A phenylalanine on one of the target's helices stands out at this site, with three side chains of the starting binder gathered around it. Beyond it lie a hydrophobic patch, a short strand and several arginines. The target is a DUF192 domain-containing protein from Clostridiaceae, and the binder is a three-helix minibinder of 70 residues.

Target sequence: MKKLVCKDKEICTVYFADNFKDRLLGYMFRKKPHYEAILFKPCSSIHTFFMRFKLDVLFLDKDMVVIKKIERLQNGKIAYEKKGYYVIEAEEGRFSDIEVGDRLKIEDFFKKS

Starting binder: DEVDLSAEEFADRMVQELVAKGVTLRGARRIITHLFRMDVANPNSEEDRRQFRKLRKALERALARAEAAQ

This is the structural model for those sequences.
Amino acid sequence: MKKLVCKDKEICTVYFADNFKDRLLGYMFRKKPHYEAILFKPCSSIHTFFMRFKLDVLFLDKDMVVIKKIERLQNGKIAYEKKGYYVIEAEEGRFSDIEVGDRLKIEDFFKKS
Amino acid sequence: DEVDLSAEEFADRMVQELVAKGVTLRGARRIITHLFRMDVANPNSEEDRRQFRKLRKALERALARAEAAQ
């Protein structure tokens, strides 16, 4: 688990989906999020098929700059950003303080300063 | 959640939910195949490829079960 940071403010914890099953399934079939956020890389597209709650979705370029933000994405959708290298998903509302153009940081709990 | 039971359970749920929404089995196969071809689903390691094969097999079994029930 790592921390997602924007403008020196901790936004939430984030799980790196490091295997195929977790990347494909994400939040599928979950009545509540099992992680505050999930990060995918490399990734330029996602889906919301079989989701039980709406998602906030961030597409990030290689520099961790937000290039697309989708709020309250409904079930049964596909979203794509050609320049996307990272995608971060969370339950709706989680990313309300993050805007397109913001540069995000990922910090370890144990390696901070 | 669960490791191996979750693969079979997730596969059945994918197929059953699409069928319940009126999607044909041919349509369900097409949708699910497209989801597997998205770059988020690309296997990046030997463990990824193992999990990919496991989930693909579970999905094919789920589609076969649904076809037999029609």
């Amino acid at each position: 688990m790592k921390k997602l940071v924007c403008k020196d403010k901790e936004i939430c914890t984030v799980y790196f989906a490091d295997n195929f099953k977790d990347r494909l399934l994400g939040y599928m079939f979950r009545k509540k999020p099992h992680y505050e956020a999930i990060l995918f890389k490399p990734c330029s597209s996602i889906h919301t098929f079989f989701m039980r709650f709406k998602l906030d979705v961030l597409f990030l370029d290689k520099d961790m700059v937000v290039i697309k933000k989708i709020e309250r994405l409904q079930n049964g959708k596909i979203a794509y950003e050609k320049k996307g290298y990272y995608v971060i998903e969370a339950e709706e509302g989680r990313f309300s303080d993050i805007e397109v153009g913001d540069r995000l940081k990922i910090e370890d709990f144990f390696k901070k300063s | 959640d669960e490791v191996d039971l979750s693969a079979e359970e997730f596969a059945d749920r994918m197929v059953q939910e699409l069928v319940a929404k009126g999607v044909t089995l041919r349509g369900a196969r097409r949708i699910i195949t497209h989801l597997f071809r998205m770059d988020v689903a690309n296997p990046n390691s030997e463990e990824d490829r193992r999990q990919f094969r496991k989930l693909r097999k579970a999905l094919e079994r789920a589609l076969a079960r649904a076809e037999a029930a029609q």

All structures and outcomes here come from computation, not from experiment. Each trial makes one swap in the parent sequence, meaning the best design up to that point, and is judged against it.

## Trial 1: M38R

Q: Binder M38, in the loop after helix 2, lies along the target strand formed by S45, I46 and H47. What does M38R do?

A: It is predicted to diminish binding, and the parent sequence stays. The variant cannot be placed reliably, so its contacts are unknown. A charged side chain probably pays too much to shed its water where methionine sits comfortably.

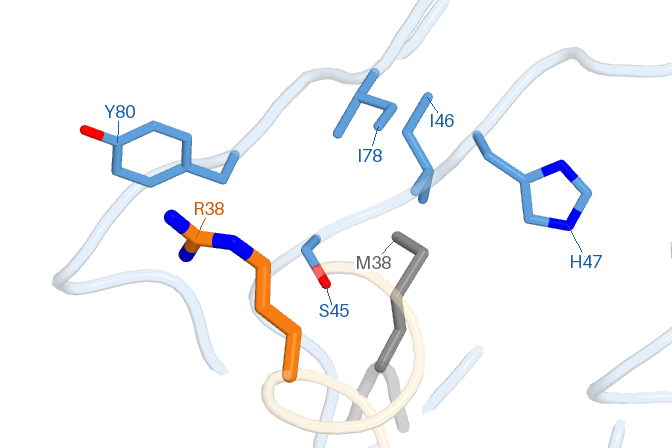
M38R, with the old side chain in gray, the new one in orange, and target S45, I46, H47 and I78 in blue. Each close-up shows one of several predicted models, with close polar atoms joined by dashes; the discussion ignores those that don't recur across predictions.

## Trial 2: H34A

Q: H34, on binder helix 2, only grazes target I78. How does H34A fare?

A: Predicted affinity falls, so histidine stays. There is no dependable structure for the variant, and so light a contact does not explain the loss. Histidine may help support the neighboring binder loop.

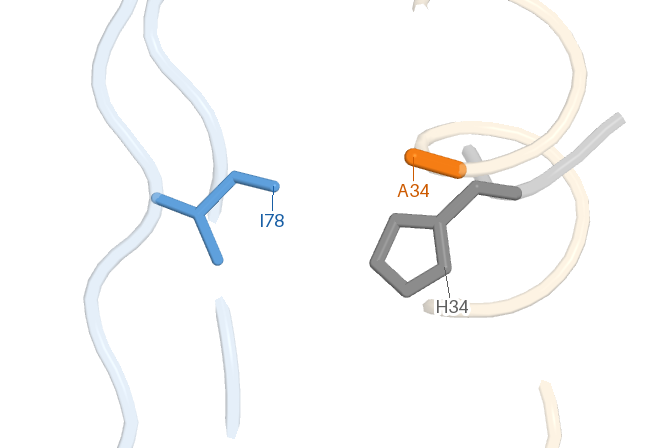
H34A beside target I78.

## Trial 3: V3I

Q: Near the binder's N-terminus, V3 hydrogen bonds through its backbone to target K21. What follows from V3I?

A: Predicted binding is essentially unchanged, and the swap is not kept. Isoleucine touches target R30 in place of the K21 bond. Elsewhere, binder E17 meets target F29, binder R13 nears the like charge of target R52, and binder D48 loses a hydrogen bond to target F20. These gains and losses may cancel.

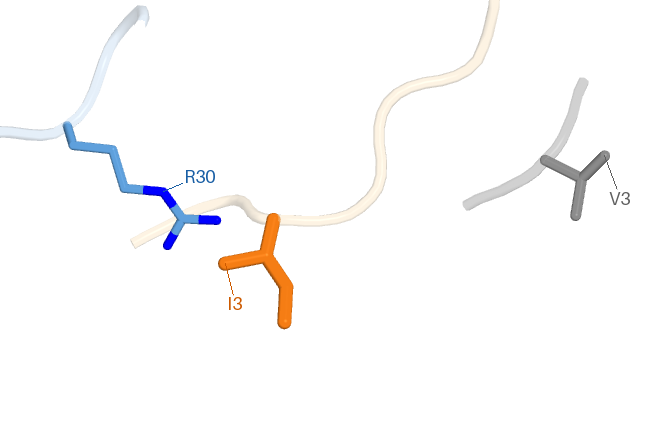
V3I near target R30, with the old binder overlaid on the new pose.

## Trial 4: Q51I

Q: Q51, on binder helix 3, rests against the target's helical phenylalanine, F20. What is the effect of Q51I?

A: The variant scores about level with the parent sequence, which is retained. Isoleucine still contacts target F20, and binder P43 now does too. The position seems to accept polar or hydrophobic side chains, perhaps because either offers some carbon surface to the ring.

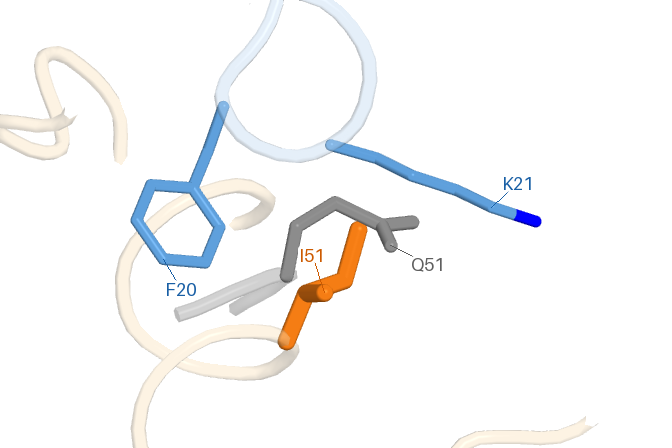
Q51I with target F20 and K21.

## Trial 5: D48L

Q: D48, on binder helix 3, touches target N19 and F20, hydrogen bonds to the F20 backbone and forms a salt bridge with target R23. What happens with D48L?

A: Predicted affinity falls sharply, and aspartate stays. No trustworthy pose emerges. Leucine is similar in shape but can neither accept a hydrogen bond with its side chain nor pair with arginine, which likely accounts for the loss.

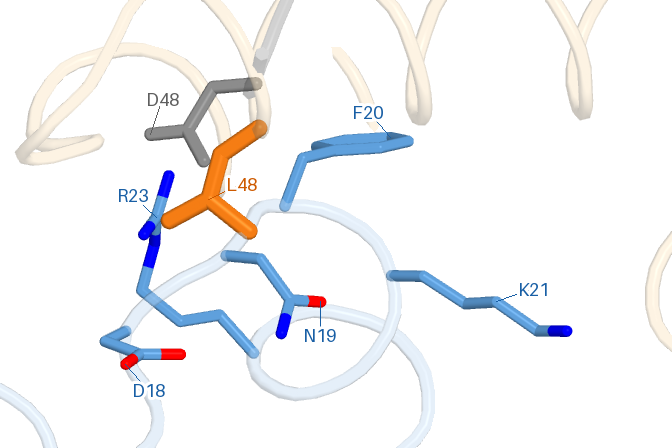
D48L near target N19, F20 and R23, with the variant overlaid on the earlier design's pose.

## Trial 6: E17Y

Q: E17, on binder helix 1, lies against target F50 and makes a salt bridge with target R52. How does E17Y compare?

A: It scores below the parent sequence and is dropped. Its placement is uncertain, but tyrosine lacks glutamate's charge, and any aromatic contact it makes presumably fails to repay the salt bridge.

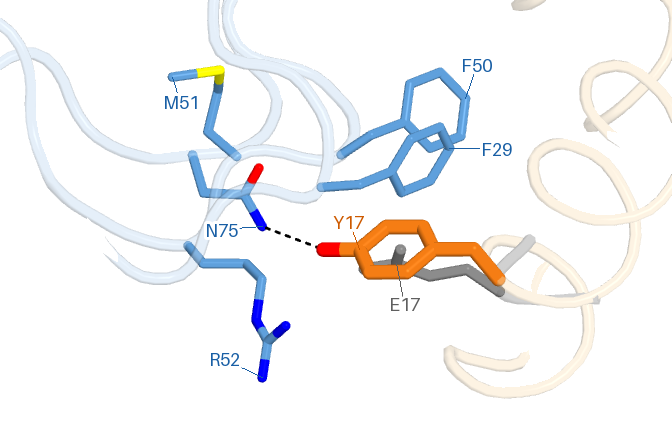
E17Y among target F29, F50 and R52.

## Trial 7: F10I

Q: F10, on binder helix 1, contacts target L25 and F29. What does F10I do?

A: It is predicted to boost binding greatly, and the variant becomes the parent sequence. Isoleucine keeps the L25 contact and gives up F29. Binder L55 gains target L24, while binder V40 loses its backbone hydrogen bond to target R23. The contacts alone do not explain so large a gain, though a smaller hydrophobic side chain may let the binder seat better.

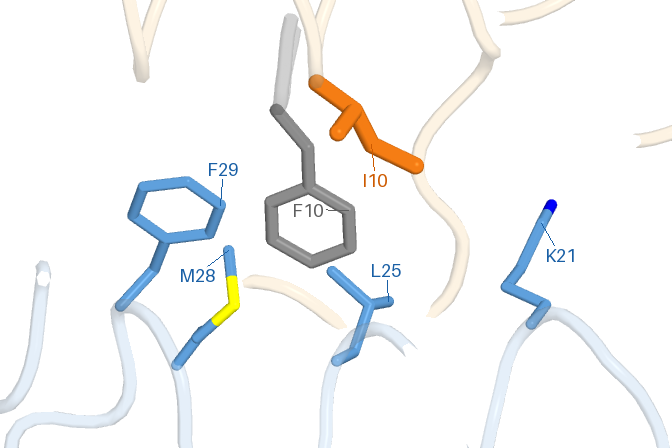
F10I with target K21, L25, M28 and F29.

## Trial 8: L55R

Q: L55, on binder helix 3, now touches target F20 and L24. What comes of L55R?

A: The variant scores far below the parent sequence and is set aside. With no reliable pose to inspect, the likely explanation is that a positive charge is poorly accommodated against two hydrophobic side chains.

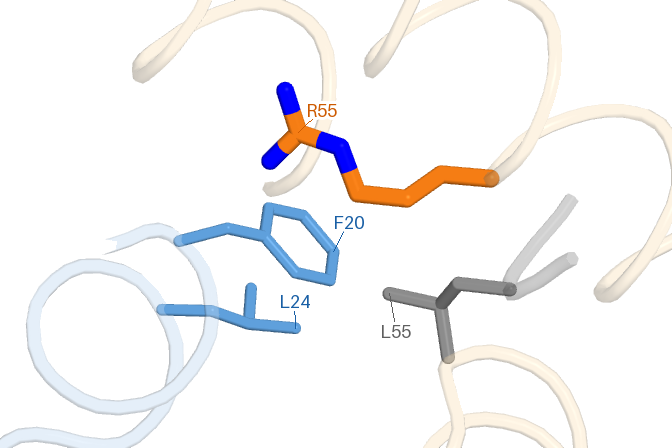
L55R facing target F20 and L24.

## Trial 9: L35H

Q: L35, on binder helix 2, sits against target H47 and F49. How does L35H fare?

A: Predicted affinity falls steeply, so leucine stays. The pose shifts as histidine leaves F49, touches target L24, M28 and H47, and hydrogen bonds to H47 and the L24 backbone. Binder D39 trades target C43 and S44 for R23 and L24. The new hydrogen bonds apparently cannot replace leucine's hydrophobic fit.

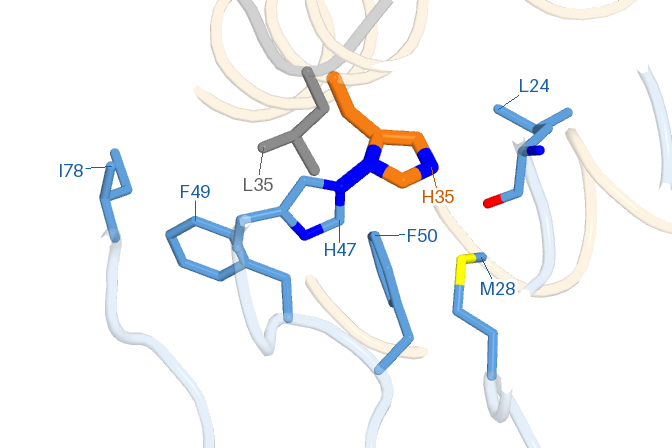
L35H among target L24, M28, H47 and F49.

## Trial 10: M14L

Q: M14, on binder helix 1, reaches target M28 and F50. What is the effect of M14L?

A: This swap is predicted to diminish binding greatly and is not kept. Leucine holds F50 but loses M28, and binder D39 loses contact with target C43. Both side chains are hydrophobic, but spanning this patch probably takes methionine's longer, unbranched shape.

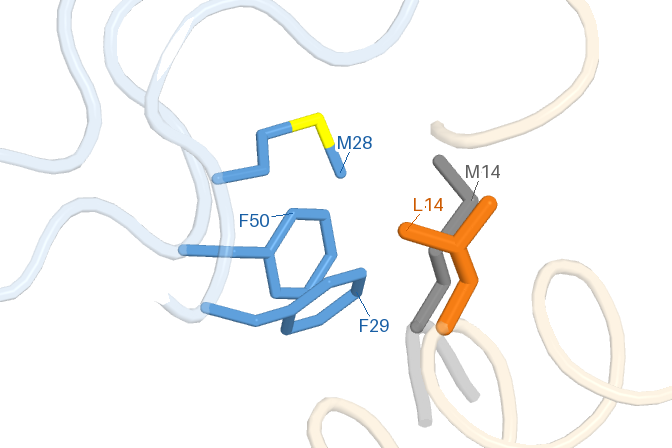
M14L with target M28, F29 and F50.

## Trial 11: D39N

Q: Binder loop residue D39 touches target C43 and hydrogen bonds to the backbones and side chains of target S44 and S45. What happens with D39N?

A: Predicted affinity holds about steady, and the parent sequence stays. Asparagine lies instead against target F20, R23 and L24, bonding to the L24 backbone, while binder V40 loses target F40 and C43. The loop seems to have a second arrangement of similar worth.

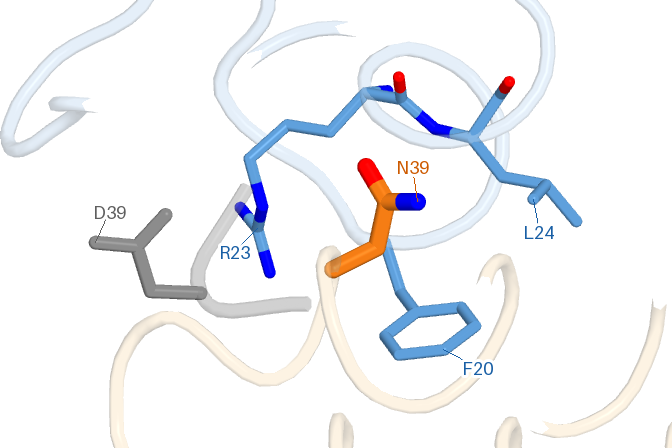
D39N near target F20, R23 and L24, with the old binder overlaid on the new pose.

## Trial 12: L55Y

Q: Binder L55 still meets target F20 and L24 from helix 3. How does L55Y compare?

A: Predicted affinity rises sharply, and Y55 joins I10 in the parent sequence. Tyrosine keeps both partners. The backbones of binder V40 and A41 gain hydrogen bonds to target R23, and V40 reaches target I46, though binder D48 no longer rests on F20. A broad, uncharged ring plausibly covers this hydrophobic spot better than leucine, without the cost of arginine's charge.

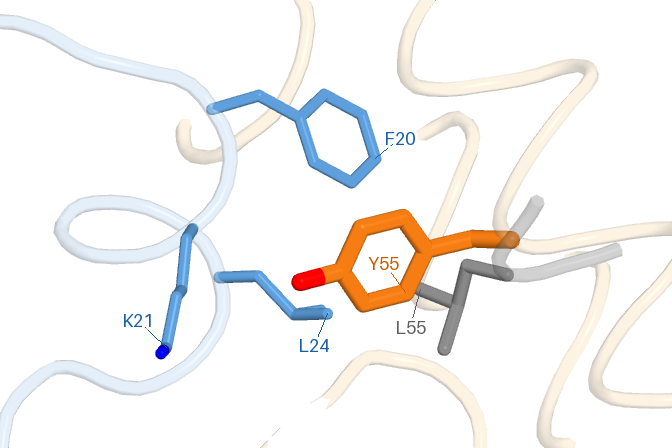
L55Y beside target F20, K21 and L24.

## Trial 13: L35Y

Q: On helix 2, binder L35 contacts the rings of target H47 and F49. What does L35Y do?

A: It scores far below the parent sequence and is dropped. Tyrosine keeps both contacts and adds target F50, while binder D39 moves from target C43 and S44 to F20, R23 and L24. The ring may be too bulky here, touching more of the target but fitting it less well.

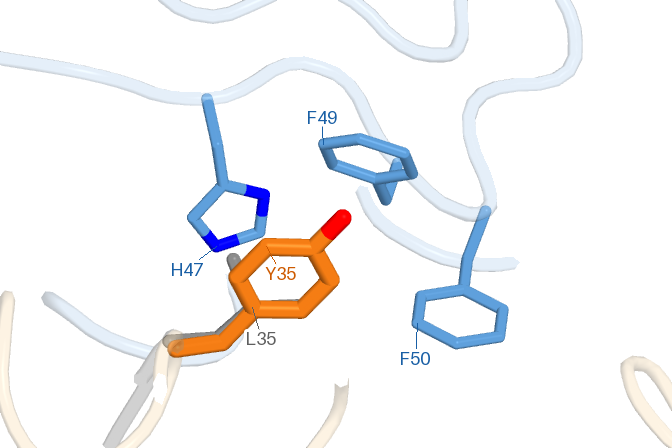
L35Y with target H47, F49 and F50.

## Trial 14: I10M

Q: I10, on binder helix 1, now lies against target K21 and L25. What follows from I10M?

A: A large fall in predicted affinity leaves isoleucine in place. Methionine touches target L24 and L25. Binder M14, N42 and D48 gain contacts, while binder A41 and P43 lose theirs with target R23, and P43 also leaves target P42. Since phenylalanine and methionine both trail isoleucine, the position probably prefers a compact, branched side chain.

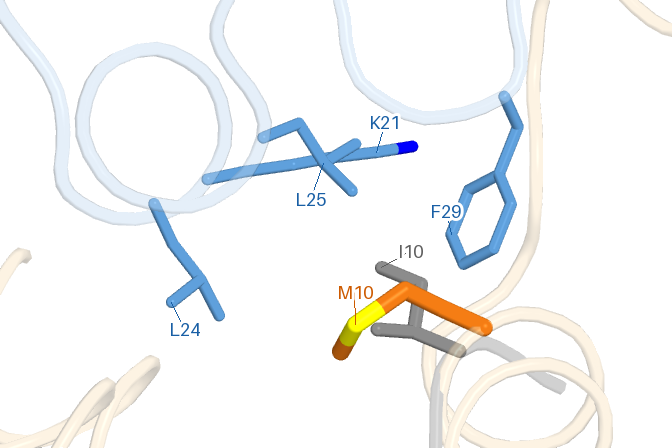
I10M among target K21, L24, L25 and F29.

## Trial 15: L35T

Q: Binder L35 remains against target H47 and F49. How does the smaller side chain of L35T fare on helix 2?

A: The swap is predicted to diminish binding greatly, and leucine is retained. Threonine reaches only H47, and binder D39 again loses target C43 and S44. D39N gives up those contacts at no evident cost, so the likelier cause lies at position 35 itself, where histidine, tyrosine and threonine all depart from leucine's shape and add polarity.

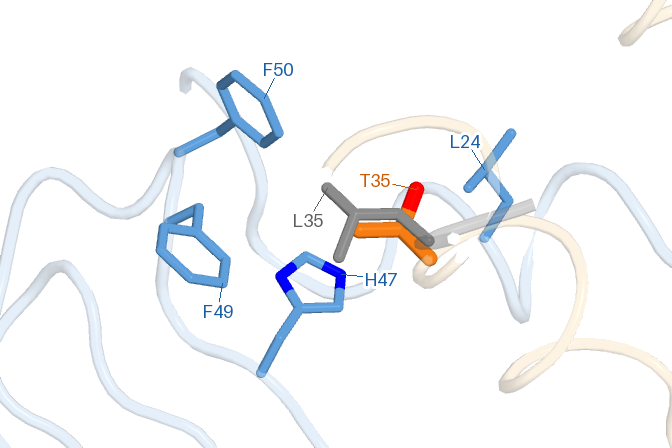
L35T with target L24, H47, F49 and F50.

## Trial 16: E2P

Q: E2, in the binder's N-terminal loop, has no lasting contact with the target. What is the effect of E2P?

A: The variant scores above the parent sequence and replaces it. Proline nestles against target L25, F29 and R30. Binder D1 gains a salt bridge with R30, and the backbone of binder V3 bonds to target K21, although binder V40 loses its bond to target R23. Proline likely helps by adding nonpolar surface and stiffening a mobile tail.

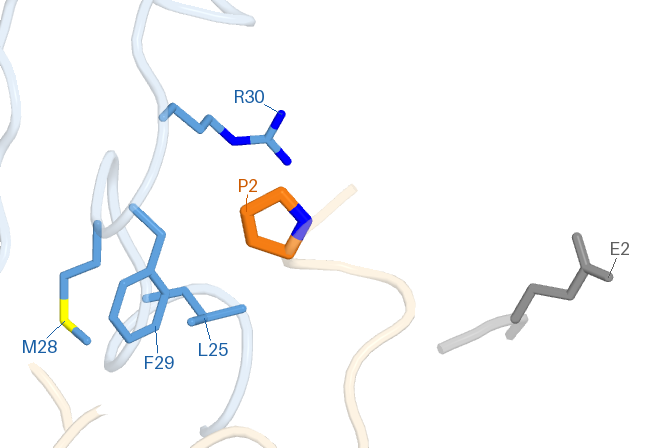
E2P near target L25, F29 and R30, with the old binder overlaid on the new pose.

## Trial 17: D39A

Q: Binder D39 still touches target C43 and hydrogen bonds to target S44 and S45 from its loop. What happens with D39A?

A: Predicted binding hardly changes, and the swap is not carried forward. Like asparagine, alanine settles against target F20, R23 and L24, here with a backbone hydrogen bond to R23. Among other shifts, binder V40 trades target F40 and C43 for F20. The rearrangement apparently makes up for the lost serine bonds.

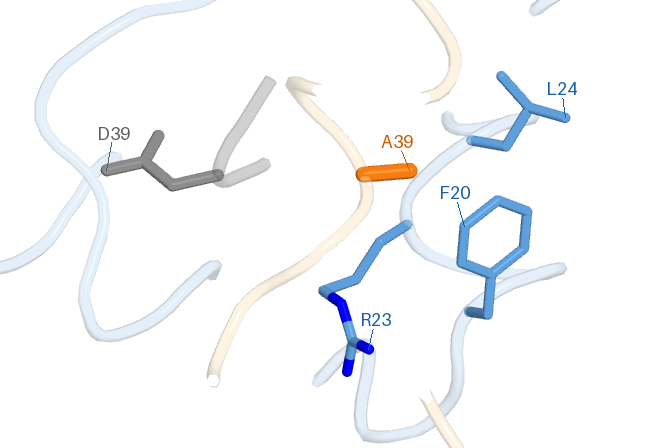
D39A near target F20, R23 and L24, with the old binder overlaid on the new pose.

## What the target wants

The best design overall carries E2P, F10I and L55Y. It scores far above the start, and its interface is predicted with confidence.

Final binder: DPVDLSAEEIADRMVQELVAKGVTLRGARRIITHLFRMDVANPNSEEDRRQFRKYRKALERALARAEAAQ

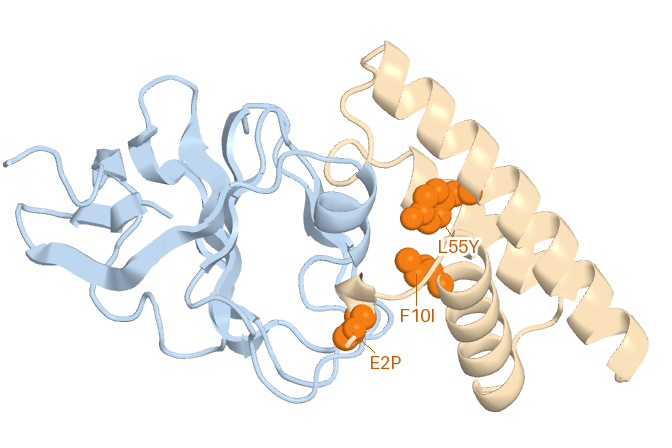
The final complex, with the target in pale blue, the binder in pale orange and the side chains that differ from the start as orange spheres.

The predictions favor hydrophobic side chains matched in shape to each part of the site. On binder helix 1, that means compact I10 against target K21 and L25, and long M14 across target M28 and F50. Binder L35 suits target H47 and F49, binder M38 suits the strand from S45 to H47, and aromatic binder Y55 suits target F20 and L24. A proline at binder position 2 extends the interface over target L25, F29 and R30.

They also favor acids opposite the target's arginines, with binder D48 facing R23 and binder E17 facing R52, and they prefer histidine to alanine at binder position 34. Binder positions 3, 39 and 51 tolerate the swaps tried, even though D39 looks richly hydrogen bonded.

The changes to avoid, by these predictions, are arginine at binder position 38 or 55, removal of the acid at 17 or 48, phenylalanine or methionine at 10, the shorter leucine at 14, and a polar or bulkier side chain at 35.